Designing a minibinder against a plasmid stabilization system protein

The target is a plasmid stabilization system protein from Verrucomicrobiota.

Target sequence: MKPIGVHAEAMEELADAMAFYESRAAGLGIDLQEKVDAAFARIQQSPEAWPPHKRGRFRKFFVERFPYVVFYLELPESILIVAIAHASRRPDYWTRRRVAE

Starting binder sequence: DLSKPLTQKTVKKILKILDKEPLTFASMFLRVRMKAAEKAYEKGIDVSSFPVEKALNVVKKLKKVFSKENYEELVKVILNNQ

Folding the sequences together gives this model.
Amino acid sequence: MKPIGVHAEAMEELADAMAFYESRAAGLGIDLQEKVDAAFARIQQSPEAWPPHKRGRFRKFFVERFPYVVFYLELPESILIVAIAHASRRPDYWTRRRVAE
Amino acid sequence: DLSKPLTQKTVKKILKILDKEPLTFASMFLRVRMKAAEKAYEKGIDVSSFPVEKALNVVKKLKKVFSKENYEELVKVILNNQ
Repeated sequence: MKPIGVHAEAMEELADAMAFYESRAAGLGIDLQEKVDAAFARIQQSPEAWPPHKRGRFRKFFVERFPYVVFYLELPESILIVAIAHASRRPDYWTRRRVAE
Repeated sequence: DLSKPLTQKTVKKILKILDKEPLTFASMFLRVRMKAAEKAYEKGIDVSSFPVEKALNVVKKLKKVFSKENYEELVKVILNNQ
């Protein structure tokens, strides 16, 4: 299995989302992190199995129970998580993020 | 008391120690959780879901990921929780 890397801006998105959900009820932010971590594991296990995103090389995974989408790119020796985006945010706001091989 | 929430000071110390390590996927889990706790403190959000015990358990599972020095510092800081 290829190692997963996570873009710094995606990490910040997850931390922000966790704080938001924690404000709604204690433990909800933790639940979100666990669902996202499970999404990473499923992506790592089968990176080609999930829907392509529009044009280009990105794919998307819809996070279970939360309105978040994990956008990722399969690179020759790794998988890069580019964004963890709330489904209602402006489309493709993350596409300018730098990806390295 | 391991059920006690991490203090804001402890969360910041953990993040500072993590800044000394290479960013690995395994250590990122703890880093994101500590960043979330820090944001919760800044916004006055309930931090009871970030207890000493959960942080300690994560650090122990990641023992081989950290340098010996940083592992020992993390455990010490978390157990001190001042």

Every structure and every shift in binding here is a computed prediction, not a measurement.

1. Does binding get worse or better when the starting binder, the first parent, takes K35F, I45L and S48L? Far worse, the prediction says, so the parent stays. Its Lys35 forms a salt bridge with target Glu12, which phenylalanine cannot do. In a binder loop, Ile45 rests against target Glu22 and Ser23, and Ser48 grazes target Ala26. The variant cannot be placed reliably on the target, and no single mutation can be blamed.

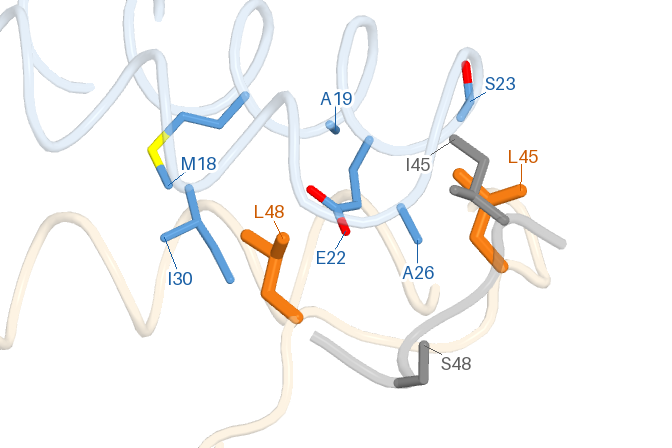
I45L and S48L near target Glu22, Ser23 and Ala26, with old side chains gray, new ones orange and target residues blue. Throughout, dashed lines are the polar contacts of just the one model drawn; some don't hold up in repeat predictions, and the text doesn't count them.

2. Is it true that the F29H variant and the parent bind about equally? Yes, in the prediction, and the parent is kept. Binder Phe29 lies against target Gln33 and Asp37. Histidine keeps the Gln33 contacts, including a backbone hydrogen bond, and swaps packing against Asp37 for a hydrogen bond, apparently an even trade.

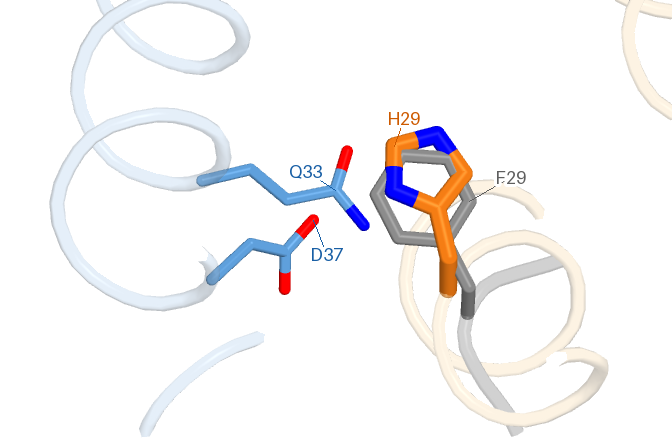
F29H beside target Gln33 and Asp37.

3. In the model, do V32E, K35D and A40L tighten or loosen the complex? They loosen it greatly and are dropped. Binder Val32 nestles among target Met11, Leu14 and Ala15, nonpolar surroundings ill suited to glutamate, while aspartate at binder position 35 would face the like charge of target Glu12. Binder Ala40 only brushes target Ala19. Either new charge could do harm, but the variant has no dependable bound structure to show it.

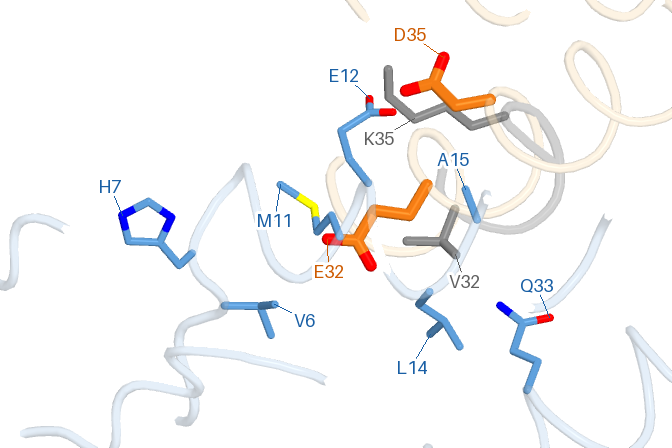
V32E and K35D, laid onto the parent's pose, near target Met11, Glu12, Leu14 and Ala15.

4. After R33F, A36G and S49K, how well does the binder bind? It is predicted to bind far less well, so the parent stands. Binder Arg33 touches target Ile30 and hydrogen-bonds to target Gln33, Ala36 meets target Met18, and Ser49 hydrogen-bonds to target Glu22 and the Gly27 backbone. Glycine may weaken the helix, and lysine may not fit where serine does, but with no trustworthy placement of the variant these remain guesses.

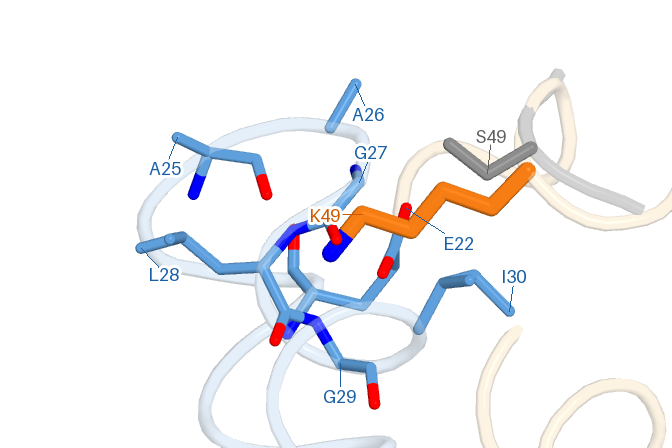
S49K, laid onto the parent's pose, near target Glu22 and Gly27.

5. In which direction does F29R shift affinity? Upward; predicted affinity rises, and this variant becomes the parent. Binder Arg29 keeps the backbone hydrogen bond to target Gln33 but loses the ring's packing against Gln33 and Asp37. A positive charge may suit the acidic neighborhood, though the contacts themselves do not explain the gain.

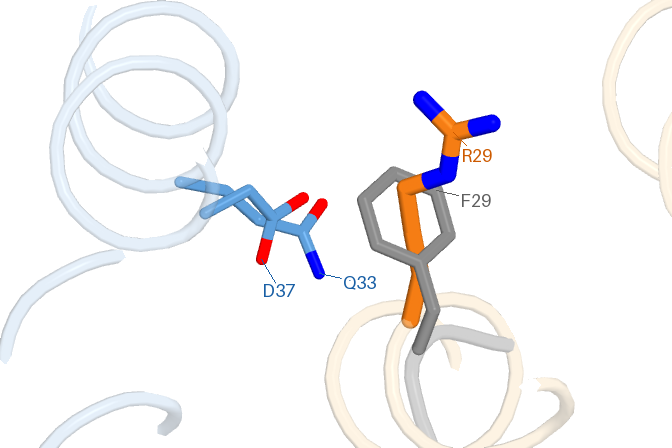
F29R beside target Gln33 and Asp37.

6. Does binding get worse or better with L23N, M28F and R33F? Better, by prediction, and all three pass into the new parent. Binder Phe28 keeps methionine's contacts with target Val6, Met11 and Phe40 and also reaches Leu14. Binder Phe33 holds on to target Ile30 but gives up Gln33, and Asn23 only skims target Met11, where leucine was packed. Elsewhere, binder Phe25 picks up target Val6, and Val32 target Met18. Fuller nonpolar packing may explain the gain, but the credit belongs to the set.

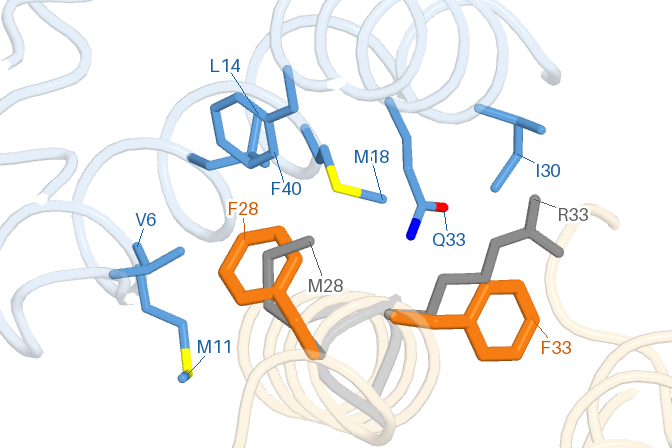
M28F and R33F with target Val6, Met11, Leu14, Ile30 and Phe40.

7. Is it true that the K39V variant and the parent bind about equally? Yes, as computed, so the mutation is not kept. Binder Lys39 forms salt bridges with target Glu12 and Asp16. Valine loses both and leans on target Ala19, while binder Ala36 gains target Ala15. The new packing may compensate, or these bridges may be worth little.

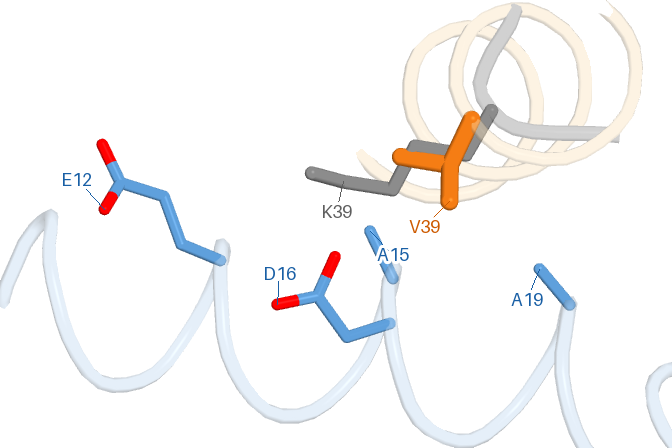
K39V near target Glu12, Ala15, Asp16 and Ala19.

8. Do R31W, D46T and F50M tighten or loosen the modelled complex? They loosen it sharply, and the parent stays. Binder Trp31 touches target Met11 as arginine does, but the loop loses its hold: Met50 lacks phenylalanine's packing against target Glu22 and Ile30, and Thr46 lacks even aspartate's glancing contacts. Binder Lys35 also loses its salt bridge, Val32 leaves target Met11, and Ile45 leaves target Ala19. Such widespread damage cannot be traced to one mutation.

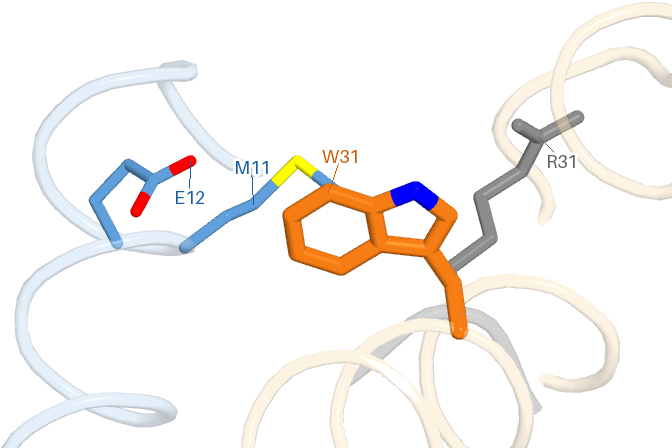
R31W near target Met11 and Glu12.

9. After N70S, how well does the binder bind? About as well as before, the model suggests, and the parent is unchanged. Position 70 sits in the binder's fourth helix, where neither asparagine nor serine makes lasting contact with the target.

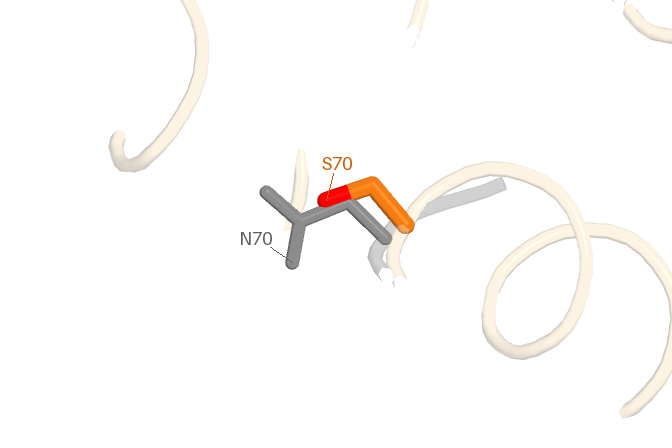
N70S, with no target residue close enough to be drawn.

10. Which way does F33H move affinity? Steeply downward in the prediction, so binder Phe33 stays. Histidine retains the contact with target Ile30, adds Met18 and hydrogen-bonds to Gln33, and binder Lys35 and Ala36 gain packing too. However, binder Ile45 loses target Ala19, and Phe50 loses target Glu22. The smaller, more polar ring may unsettle the loop, although the contacts hardly account for so large a drop.

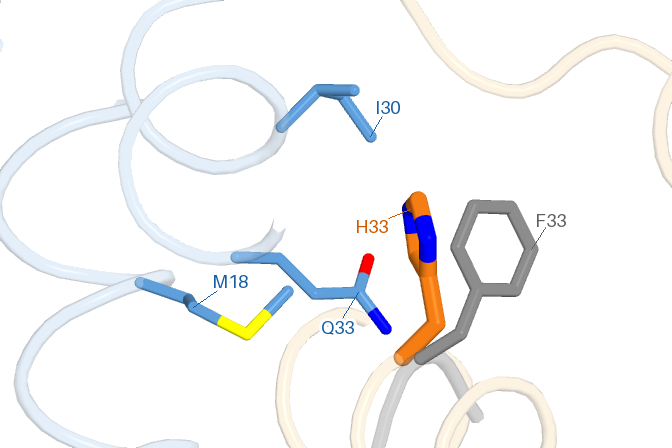
F33H among target Met18, Ile30 and Gln33.

11. Does binding get worse or better with F28I? Neither, according to the prediction, and the parent remains. Binder Ile28 still meets target Val6 and Met11 but falls short of Leu14 and Phe40. Binder Phe25 loses target Val6 and Val32 loses target Met18, while Ala36 gains target Ala15. A smaller nonpolar side chain seems sufficient, which cautions against crediting round 6 to Phe28 alone.

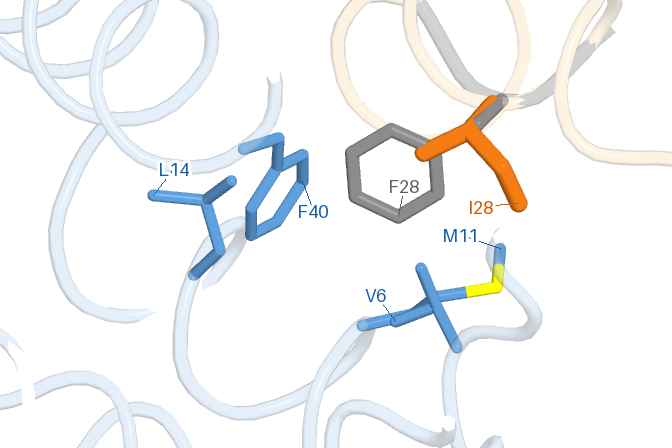
F28I with target Val6, Met11, Leu14 and Phe40.

12. Is it true that the F28Y variant binds about as well as the parent? Yes, the two are predicted to be about level, and the parent stays. Binder Tyr28 preserves the ring's contacts with target Val6, Met11, Leu14 and Phe40 and adds a hydrogen bond to Asp37. That bond may only repay the cost of taking the hydroxyl out of water.

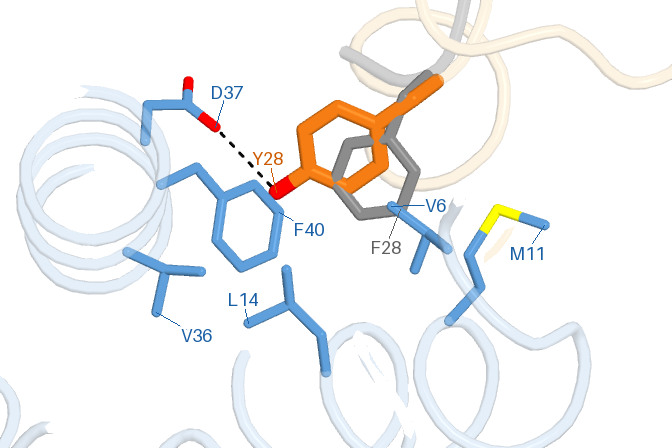
F28Y with target Val6, Met11, Leu14, Asp37 and Phe40.

13. In the model, does K35W tighten or loosen the complex? It loosens it and is set aside. Binder Lys35 pairs with target Glu12, whereas tryptophan spreads over target Met11, Glu12 and Ala15 with no charge to offer. Broader contact apparently cannot replace this salt bridge, in contrast to the dispensable bridges of binder Lys39.

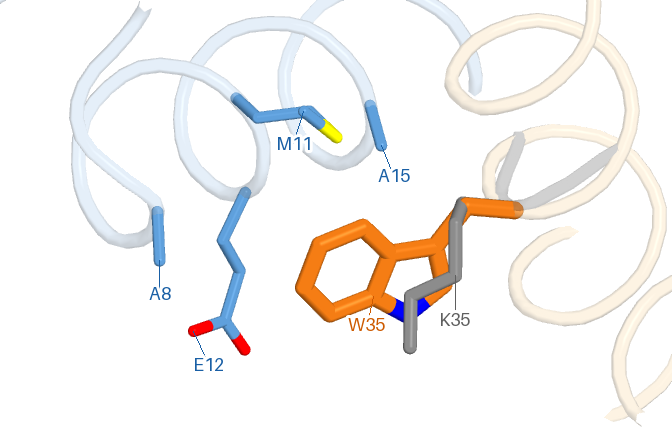
K35W near target Met11, Glu12 and Ala15.

14. After R29T, how well does the binder bind? It is expected to bind about as well as before, so arginine stays. In the current parent's model, binder Arg29 has a salt bridge to target Asp37 as well as its backbone hydrogen bond to Gln33. Threonine keeps only the backbone bond, suggesting that the bridge adds little.

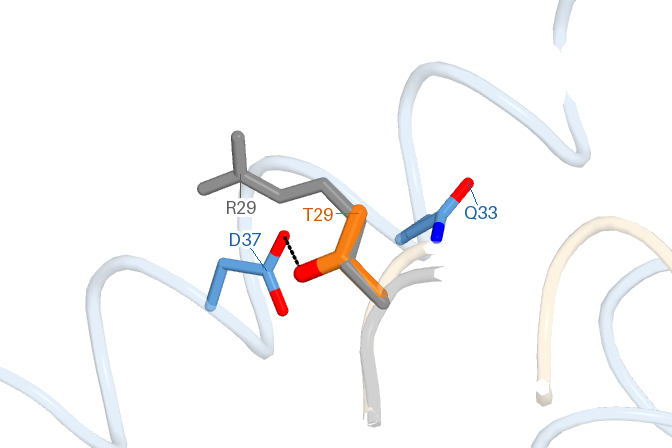
R29T beside target Gln33 and Asp37.

15. In which direction does R29K shift affinity? In neither; predicted affinity is about the same, and the parent is retained. Binder Lys29 keeps the positive charge and the backbone bond to target Gln33, but not the bridge to Asp37. Since threonine does about as well, charge seems unnecessary here in this parent.

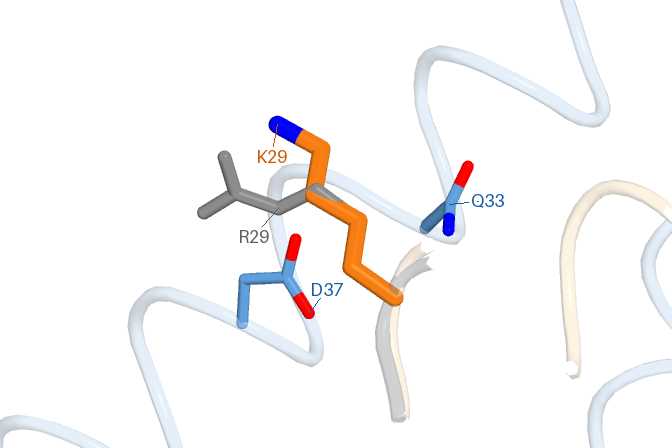
R29K beside target Gln33 and Asp37.

16. Does binding get worse or better with R31K? Worse, as modelled, so binder Arg31 stays. Both side chains lie against target Met11, and the differences appear elsewhere. Binder Phe25 loses target Val6 but gains a backbone-to-backbone hydrogen bond with target Ile4, while binder Arg29 and Val32 settle against target Asp37 and Gln33, respectively. The helix may sit differently, but the contacts give no clear cause.

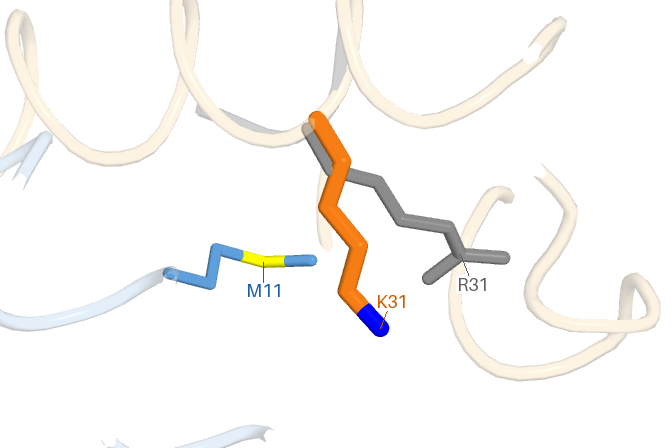
R31K beside target Met11.

17. Is it true that the F50Y variant and the parent bind about equally? No; the variant is predicted to bind worse and is dropped. Binder Phe50 presses against target Glu22 and Ile30, while tyrosine scarcely reaches either. The added hydroxyl, tolerated at binder position 28, may here keep the ring from seating closely.

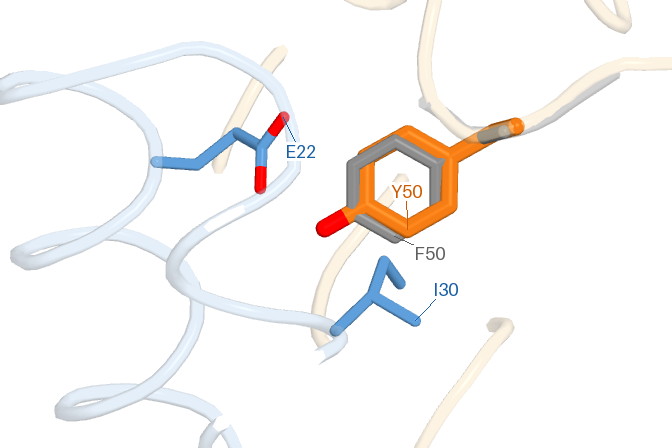
F50Y near target Glu22 and Ile30.

The best design overall is the parent from round 6, which carries L23N, M28F, F29R and R33F. It is predicted to bind better than the start, and its interface is modelled with confidence.

Final binder sequence: DLSKPLTQKTVKKILKILDKEPNTFASFRLRVFMKAAEKAYEKGIDVSSFPVEKALNVVKKLKKVFSKENYEELVKVILNNQ

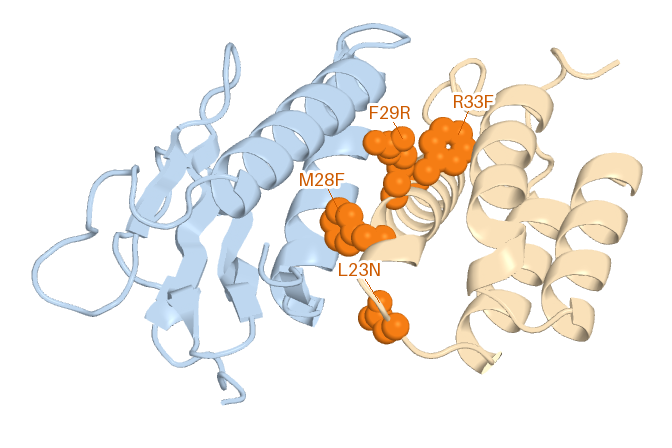
The whole final complex, with the target pale blue, the binder pale orange and side chains that differ from the start as orange spheres.

What does this target want from a binder? The predictions favor a helix with a nonpolar face, here binder Phe25, Phe28, Val32, Phe33 and Ala36, covering target Ile4, Val6, Met11, Leu14, Ala15, Met18, Ile30 and Phe40. On the binder, position 28 accepts phenylalanine, tyrosine or isoleucine, whereas position 33 strongly prefers phenylalanine to histidine. They also favor lysine at 35, paired with target Glu12, and arginine over lysine at 31. In the binder's loop, Ile45, Ser49 and Phe50 gather around target Glu22, with phenylalanine preferred to tyrosine at 50. Other binder positions are freer: 29 takes arginine, lysine or threonine, and 39 takes lysine or valine.

The predictions argue against removing the charge of binder Lys35 or loosening the loop. Putting a charge at binder position 32, glycine at 36 or lysine at 49 also looks risky, though each is tried only alongside other mutations. Extra hydrogen bonds to target Gln33 or Asp37 bring no predicted gain in the single mutations that add them.